Researcher: The target is a PLAT domain-containing protein from Flavobacteriales: MKNLKFVFISFSILLMSCHKHNEATNADITLIEPMEGDTLLFGEELHAEGTIVGDGELHGYSLNMINQTTGETLLTKATSDHAETYSFHEHWVNSVTDTSNVKIIVEVELNHDGDMTSKEINVVCLPQ

The starting nanobody, numbered sequentially along the chain, is: EVQLVESGGGLVQAGGSLRLSCVASGITLSSRFLAWYRQPPGNERDWVATIYSDETYYADSVKGRFTVSRDNAKNTLYLQMNSLEPEDTATYYCWDQFRDIWGQGTLVTVSS

Here is the predicted structure of the unmutated complex.
């Protein structure tokens, strides 16, 4: 007596119970702009643009622009929306008073435990 | 549910030291963007220090006196405060930037 239908039942049960564990284990963060080592003149816009692609459901992302010379946070954007992909395009006008190293940090939360992955790009911002 | 709980505040004489702790539950603190803020009596909340990965940043008013650190094994953020001044009197808060979660604060009072 051969019963192929029992195999399909087990497969269906597995699919139904896996949705809670569709969390990402990794993400690919791509920054189109800026390029590592770019220099911005005073009054130029810093564009932070790119994509995030998870191997599962991501638990939000943030983008921070930090003046590493002063410690000032220049821009913060974040979402707690769950998605498998994100796109971002953020702008900040260079208004530094001294030659500054500025870091763009993109962070992605992979799961409910708060595991993170990130990508960083460094630029130089010039004063007037 | 994620919680941040500060402790280690108290009354200290000018020139003294304190170490503040911020213990997290429900979230792993490693690799996260974390900060200390303080609110002096009758004033707005001011940025004190930030830690991200191995990088630390400080407000000018605390540079050289305060040190932020993280112990991943204890899931705890620290603020070591040395050479305390009366102007450091405030309620100190830890902050997880990503989830925008604050602790309830710990009061530090620095007397002359």

Modeller: All structures and effects on binding here are computational predictions, not measurements.

Researcher: What does Tyr52Phe do? In the binder's CDR2, Tyr52 rests against the target's Ile105, Glu107 and Glu120 and hydrogen-bonds to Ser118 and Glu120.

Modeller: The variant is predicted to bind more weakly. Phenylalanine lies against the target's Lys103, Ile105 and Glu120, but the hydrogen bonds are gone. That suggests the hydroxyl matters on this partly polar surface.

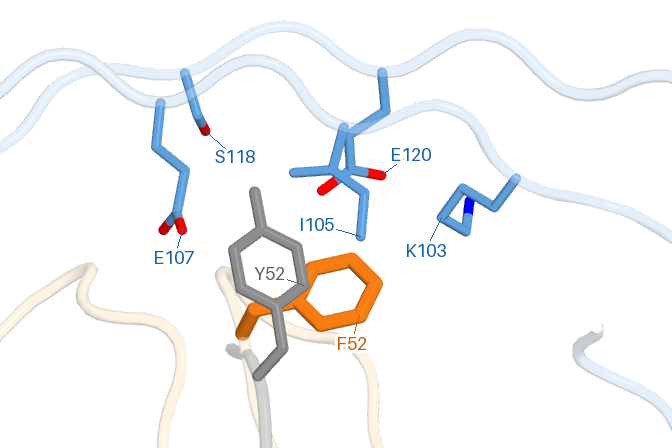
Tyr52Phe near the target's Ile105, Ser118 and Glu120, with the old side chain gray, the new one orange and target residues blue. Here and below, any dashes link polar atoms that lie close in one sampled model; the text counts only contacts that most of the models share.

Researcher: And Ser31Asn+Phe98Ser? Ser31 in CDR1 only grazes the target's Glu107 and Met116, while Phe98 in CDR3 covers Gly60, Tyr61, Ser62, Glu109 and Met116.

Modeller: Together they are expected to hurt. Asn31 finds no lasting partner, and Ser98 hydrogen-bonds to the target's Ser62 and Glu107. The binder shifts, its Arg32 leaving the target's Glu109 and Gly114 for Ser118 and Glu120. Losing the ring's packing is a plausible cause, though the swaps can't be separated.

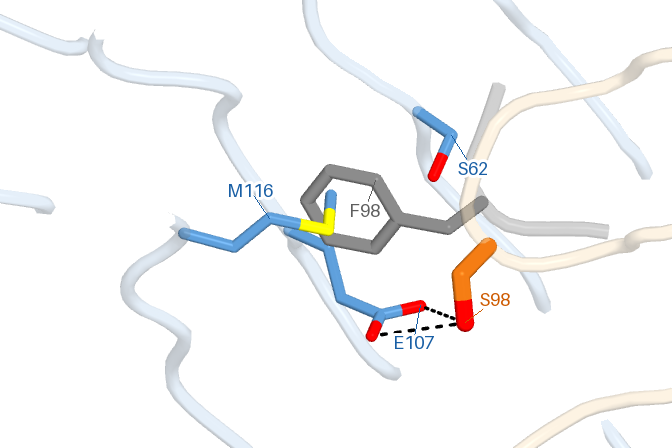
Phe98Ser near the target's Ser62, Glu107 and Met116, with the old binder laid onto the new pose.

Researcher: What about Phe98Thr alone, replacing that same ring over the target's Gly60 to Ser62?

Modeller: It is predicted to impair binding. Threonine hydrogen-bonds to the target's Ser62 and Glu107 and touches Met116, but lets go of Gly60, Tyr61 and Glu109. The new polar bonds apparently don't repay the lost coverage.

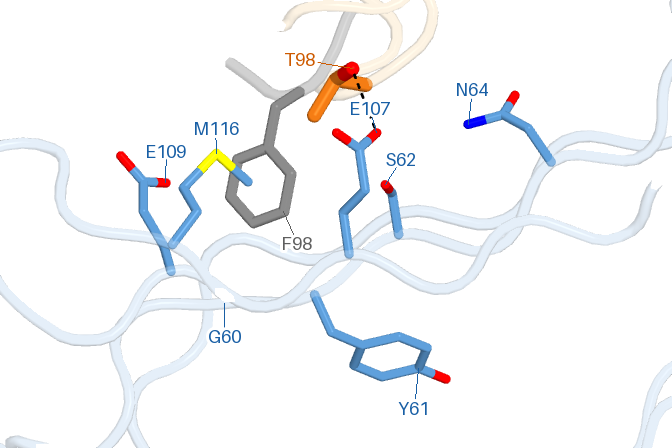
Phe98Thr with the target's Gly60, Tyr61, Ser62, Glu107 and Met116.

Researcher: How does Arg32Gln fare? This CDR1 arginine forms a salt bridge with the target's Glu109, hydrogen-bonds to the Gly114 backbone and leans on Met116.

Modeller: Predicted binding is worse. Glutamine merely brushes the target's Glu107, and the backbone bond from binder Thr28 to target Asp113 disappears too. Being shorter and neutral, glutamine probably can't replace either arginine's reach or its charge.

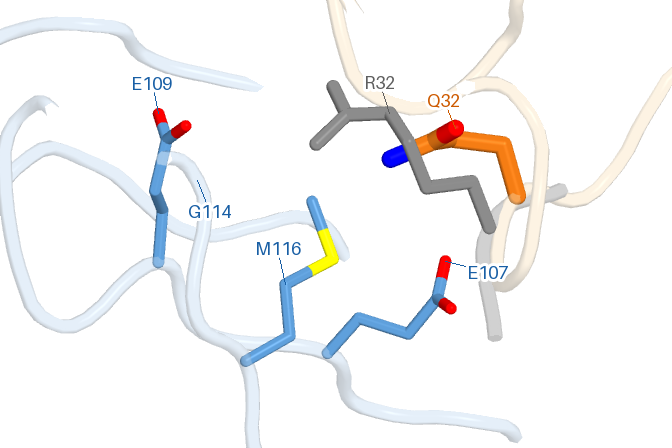
Arg32Gln with the target's Glu107, Glu109, Gly114 and Met116.

Researcher: What happens with Arg99Glu? Arg99 in CDR3 also pairs with the target's Glu109, and it hydrogen-bonds to the His112 backbone.

Modeller: That swap is expected to hurt. It puts a negative charge beside the target's Glu109, so an attraction likely becomes a repulsion. The binder's Gln97 picks up hydrogen bonds to the target's Thr76 and Lys77, evidently without making up the loss.

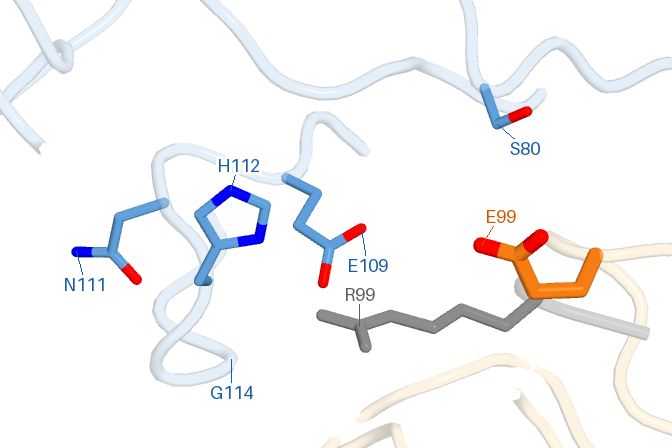
Arg99Glu near the target's Glu109, Asn111 and His112.

Researcher: And Arg99Lys, at that same contact with the target's Glu109 and His112?

Modeller: Predicted binding is essentially unchanged, so the parent sequence stays. Lysine keeps the salt bridge but not the bond to His112. Both swaps at 99 also cost the binder's Thr28 and Arg32 their hydrogen bonds to the target's Asp113 and Gly114, so charge is the likelier explanation for the difference between them.

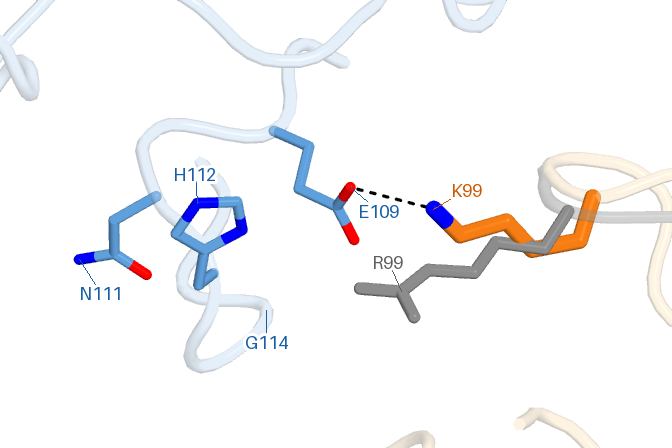
Arg99Lys near the target's Glu109, His112 and Gly114.

Researcher: What of Tyr57Asn+Gln97His? Tyr57 in CDR2 hydrogen-bonds to the target's Gln68 and lies against it and Gly71. Gln97 in CDR3 hydrogen-bonds to the target's Asn64.

Modeller: This variant is predicted to bind worse. Asn57 keeps the bond to Gln68 but loses the packing, while His97 bonds to the target's Asn64 and Glu107. The binder's Tyr52 also loses its hydrogen bond to the target's Glu120. Removing the ring at 57 may be the cost, but either swap could be responsible.

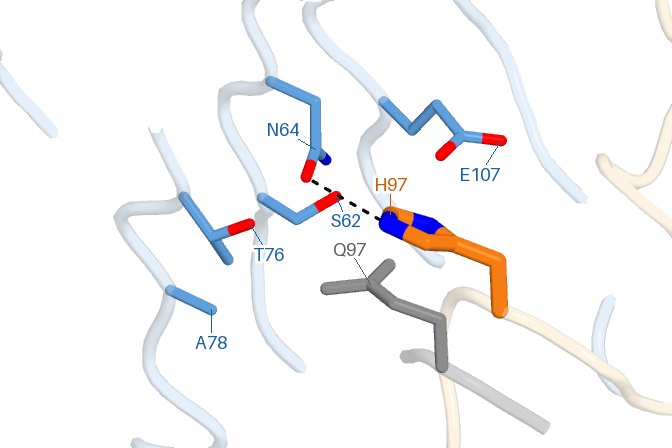
Gln97His with the target's Ser62, Asn64, Thr76 and Glu107.

Researcher: What does Tyr52Arg do, where the tyrosine meets the target's Ile105, Glu107, Ser118 and Glu120?

Modeller: It is predicted to bind far more weakly. The model can't place the binder reliably, so there are no contacts to explain the drop. Nearby glutamates evidently don't guarantee that a positive side chain will suit a site.

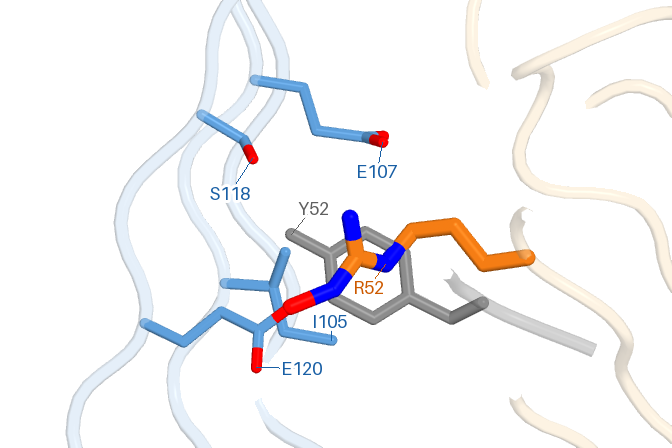
Tyr52Arg with the target's Ile105, Glu107, Ser118 and Glu120.

Researcher: And Thr28Ser? This CDR1 residue hydrogen-bonds to the target's Asp113, backbone to backbone.

Modeller: Binding is predicted to stay about level, and the parent sequence keeps threonine. Serine makes the same bond. Since that uses main-chain atoms, threonine's extra methyl group probably matters little.

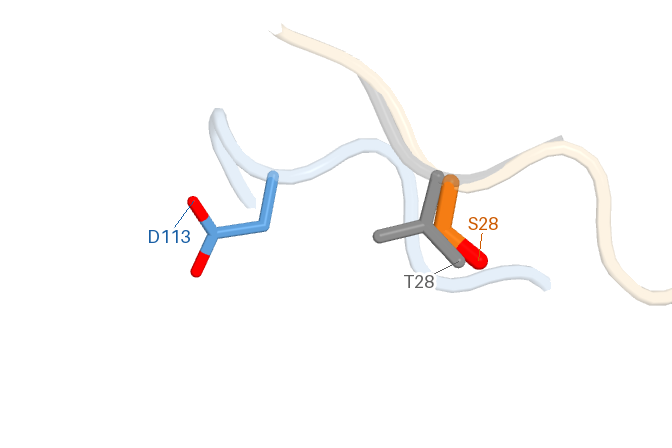
Thr28Ser beside the target's Asp113.

Researcher: How about Ser31Gly+Tyr57Trp? Ser31 is in faint contact with the target's Glu107 and Met116, and Tyr57 sits against Gln68 and Gly71, hydrogen-bonding to the glutamine.

Modeller: The variant is predicted to bind more tightly and becomes the parent sequence. Gly31 remains on the margin. Trp57 gives up the hydrogen bond but spreads across the target's Ile66, Gln68 and Gly71, and the binder's Phe33 gains contact with the target's Ile105. A broader ring plausibly buries more nonpolar surface, although glycine could contribute by changing the flexibility of CDR1.

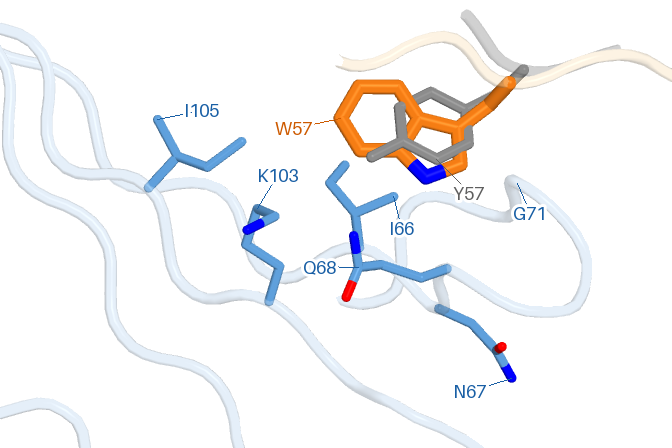
Tyr57Trp with the target's Ile66, Gln68 and Gly71.

Researcher: On that background, what does Phe98Leu do? The ring now contacts the target's Gly60, Tyr61, Ser62, Glu107, Glu109 and Met116.

Modeller: It is expected to help, and it joins the parent sequence. Leucine keeps those contacts apart from Glu107, and the neighbouring binder Gln97 gains a hydrogen bond to the target's Thr76. Leucine may span the patch with less bulk, letting CDR3 settle more comfortably.

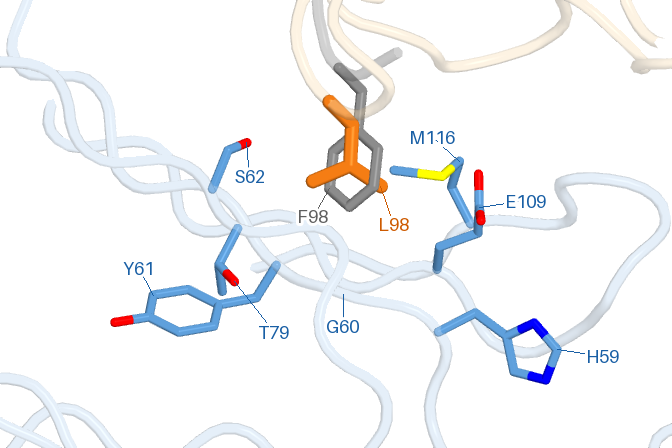
Phe98Leu with the target's Gly60, Tyr61, Ser62, Glu109 and Met116.

Researcher: What does Tyr52Phe do in this parent sequence? The tyrosine still lies against the target's Ile105, Glu107 and Glu120, with hydrogen bonds to Ser118 and Glu120.

Modeller: Here too it is predicted to impair binding. The ring touches the target's Ile105, Glu107 and Ser118 but makes no hydrogen bonds. Seeing this on different backgrounds strengthens the case for the hydroxyl.

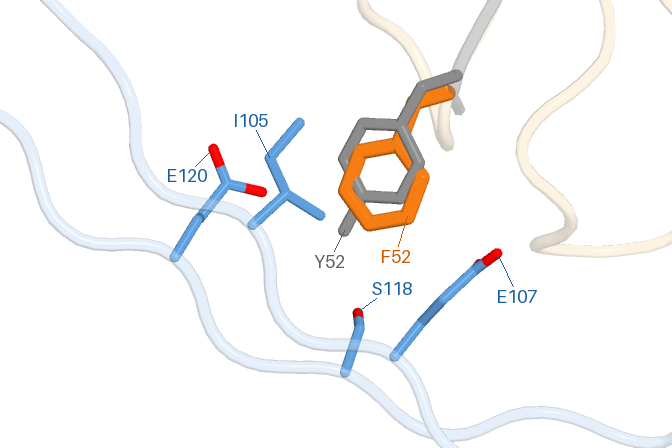
Tyr52Phe with the target's Ile105, Glu107, Ser118 and Glu120.

Researcher: And Thr28Ser here, with threonine still bonded through its backbone to the target's Asp113?

Modeller: No real change in binding is predicted, so threonine remains. The backbone bond survives. The binder's Ile27 gains contact with the target's Gly114, while its Leu98 loses contact with the target's Met116, an exchange that seems to make little difference.

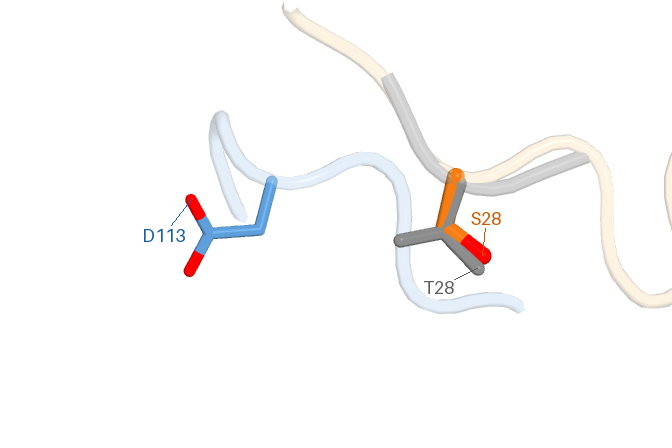
Thr28Ser next to the target's Asp113.

Researcher: What about Tyr52Leu, replacing the side chain that spans the target's Ile105, Glu107, Ser118 and Glu120?

Modeller: Weaker binding is predicted. Leucine retains contact with Ile105 and Glu107 but reaches neither Ser118 nor Glu120. As with phenylalanine, it appears to serve the nonpolar part of the site while leaving the polar end unmet.

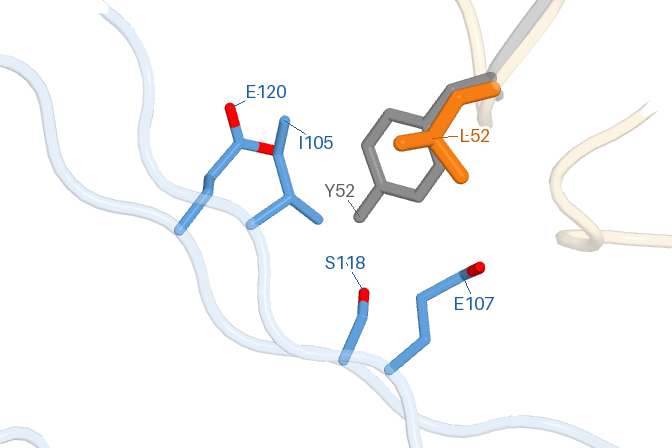
Tyr52Leu among the target's Ile105, Glu107, Ser118 and Glu120.

Researcher: How does Leu98Tyr fare? Leucine covers the target's Gly60, Tyr61, Ser62, Glu109 and Met116.

Modeller: It is predicted to bind much worse, and no trustworthy arrangement of the complex emerges, so contacts can't explain it. Phenylalanine was accommodated here earlier, so one guess is that the added hydroxyl has no room or no partner.

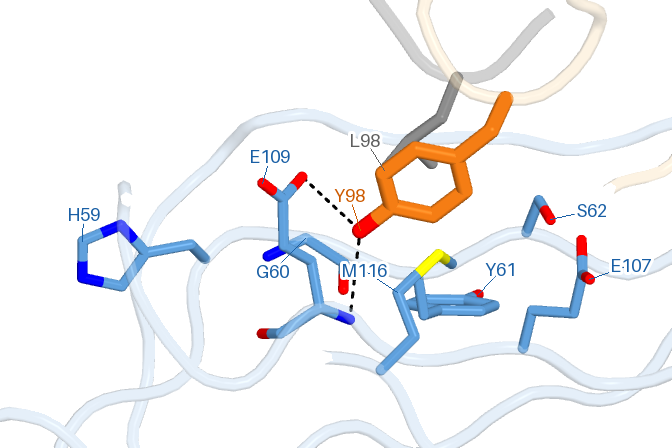
Leu98Tyr with the target's Gly60, Tyr61, Ser62, Glu109 and Met116.

Researcher: And Gln97Asn? The glutamine now hydrogen-bonds to the target's Asn64 and Thr76.

Modeller: This swap is predicted to improve binding and is carried into the parent sequence. Asparagine keeps those partners and adds the target's Ser62. It offers the same amide on a shorter arm, which probably sits better among these polar strand residues and has less flexibility to lose on binding.

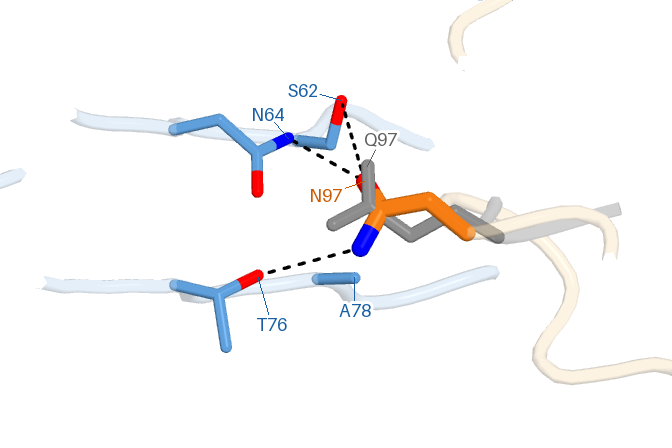
Gln97Asn with the target's Ser62, Asn64 and Thr76.

Researcher: What does Leu98Val do, with leucine still lying across the target's Gly60 to Ser62, Glu109 and Met116?

Modeller: It is expected to hurt, so leucine stays. Valine touches only the target's Gly60 and Tyr61. Like threonine, it is short and branches close to the backbone, and it seems unable to span the whole patch.

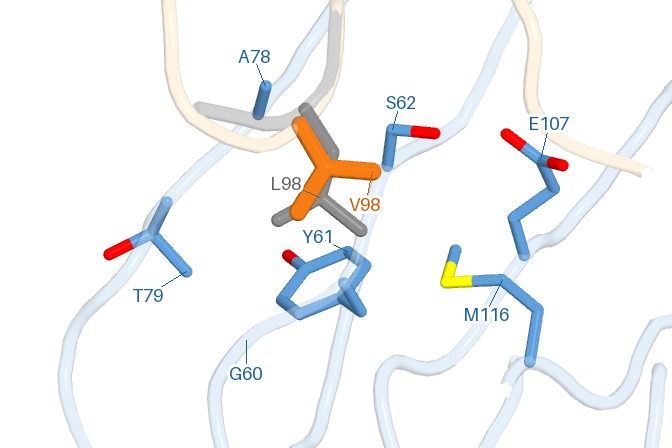
Leu98Val with the target's Gly60, Tyr61, Ser62 and Met116.

Researcher: Which design comes out best overall?

Modeller: The one carrying Ser31Gly+Tyr57Trp+Gln97Asn+Phe98Leu. It is predicted to bind far better than the starting nanobody, and its interface is modelled with confidence.

Its sequence is: EVQLVESGGGLVQAGGSLRLSCVASGITLSGRFLAWYRQPPGNERDWVATIYSDETWYADSVKGRFTVSRDNAKNTLYLQMNSLEPEDTATYYCWDNLRDIWGQGTLVTVSS

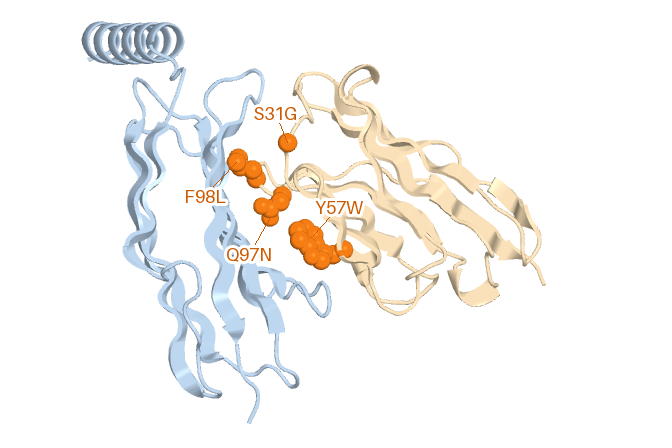
The whole final complex, with the target pale blue, the binder pale orange and the side chains that differ from the start as orange spheres.

Researcher: So what does this target want from a binder?

Modeller: The predictions favor positive charge around the target's Glu109, supplied by arginine at binder position 32 and arginine or lysine at 99. At binder position 52 they favor tyrosine, whose ring meets the target's Ile105 and Glu107 while its hydroxyl serves Ser118 and Glu120.

In CDR3, they favor a short amide at 97 for the target's Ser62, Asn64 and Thr76, and a medium-sized nonpolar leucine at 98, reaching from the target's Gly60 across to Met116. A broad aromatic at binder position 57 appears to suit the target's Ile66, Gln68 and Gly71, though tryptophan there was only seen together with Gly31. Binder position 28 bonds through its backbone and accepts threonine or serine.

The binder's Phe33 against the target's Asn64, Ile66 and Ile105, its Trp47 against Gly71, and its Glu55 paired with Lys103 also contribute contacts, but were never varied.

The predictions argue against glutamine at binder position 32, negative charge at 99, and phenylalanine, leucine or especially arginine at 52. At 98, avoid side chains too short to cover the patch, and above all tyrosine.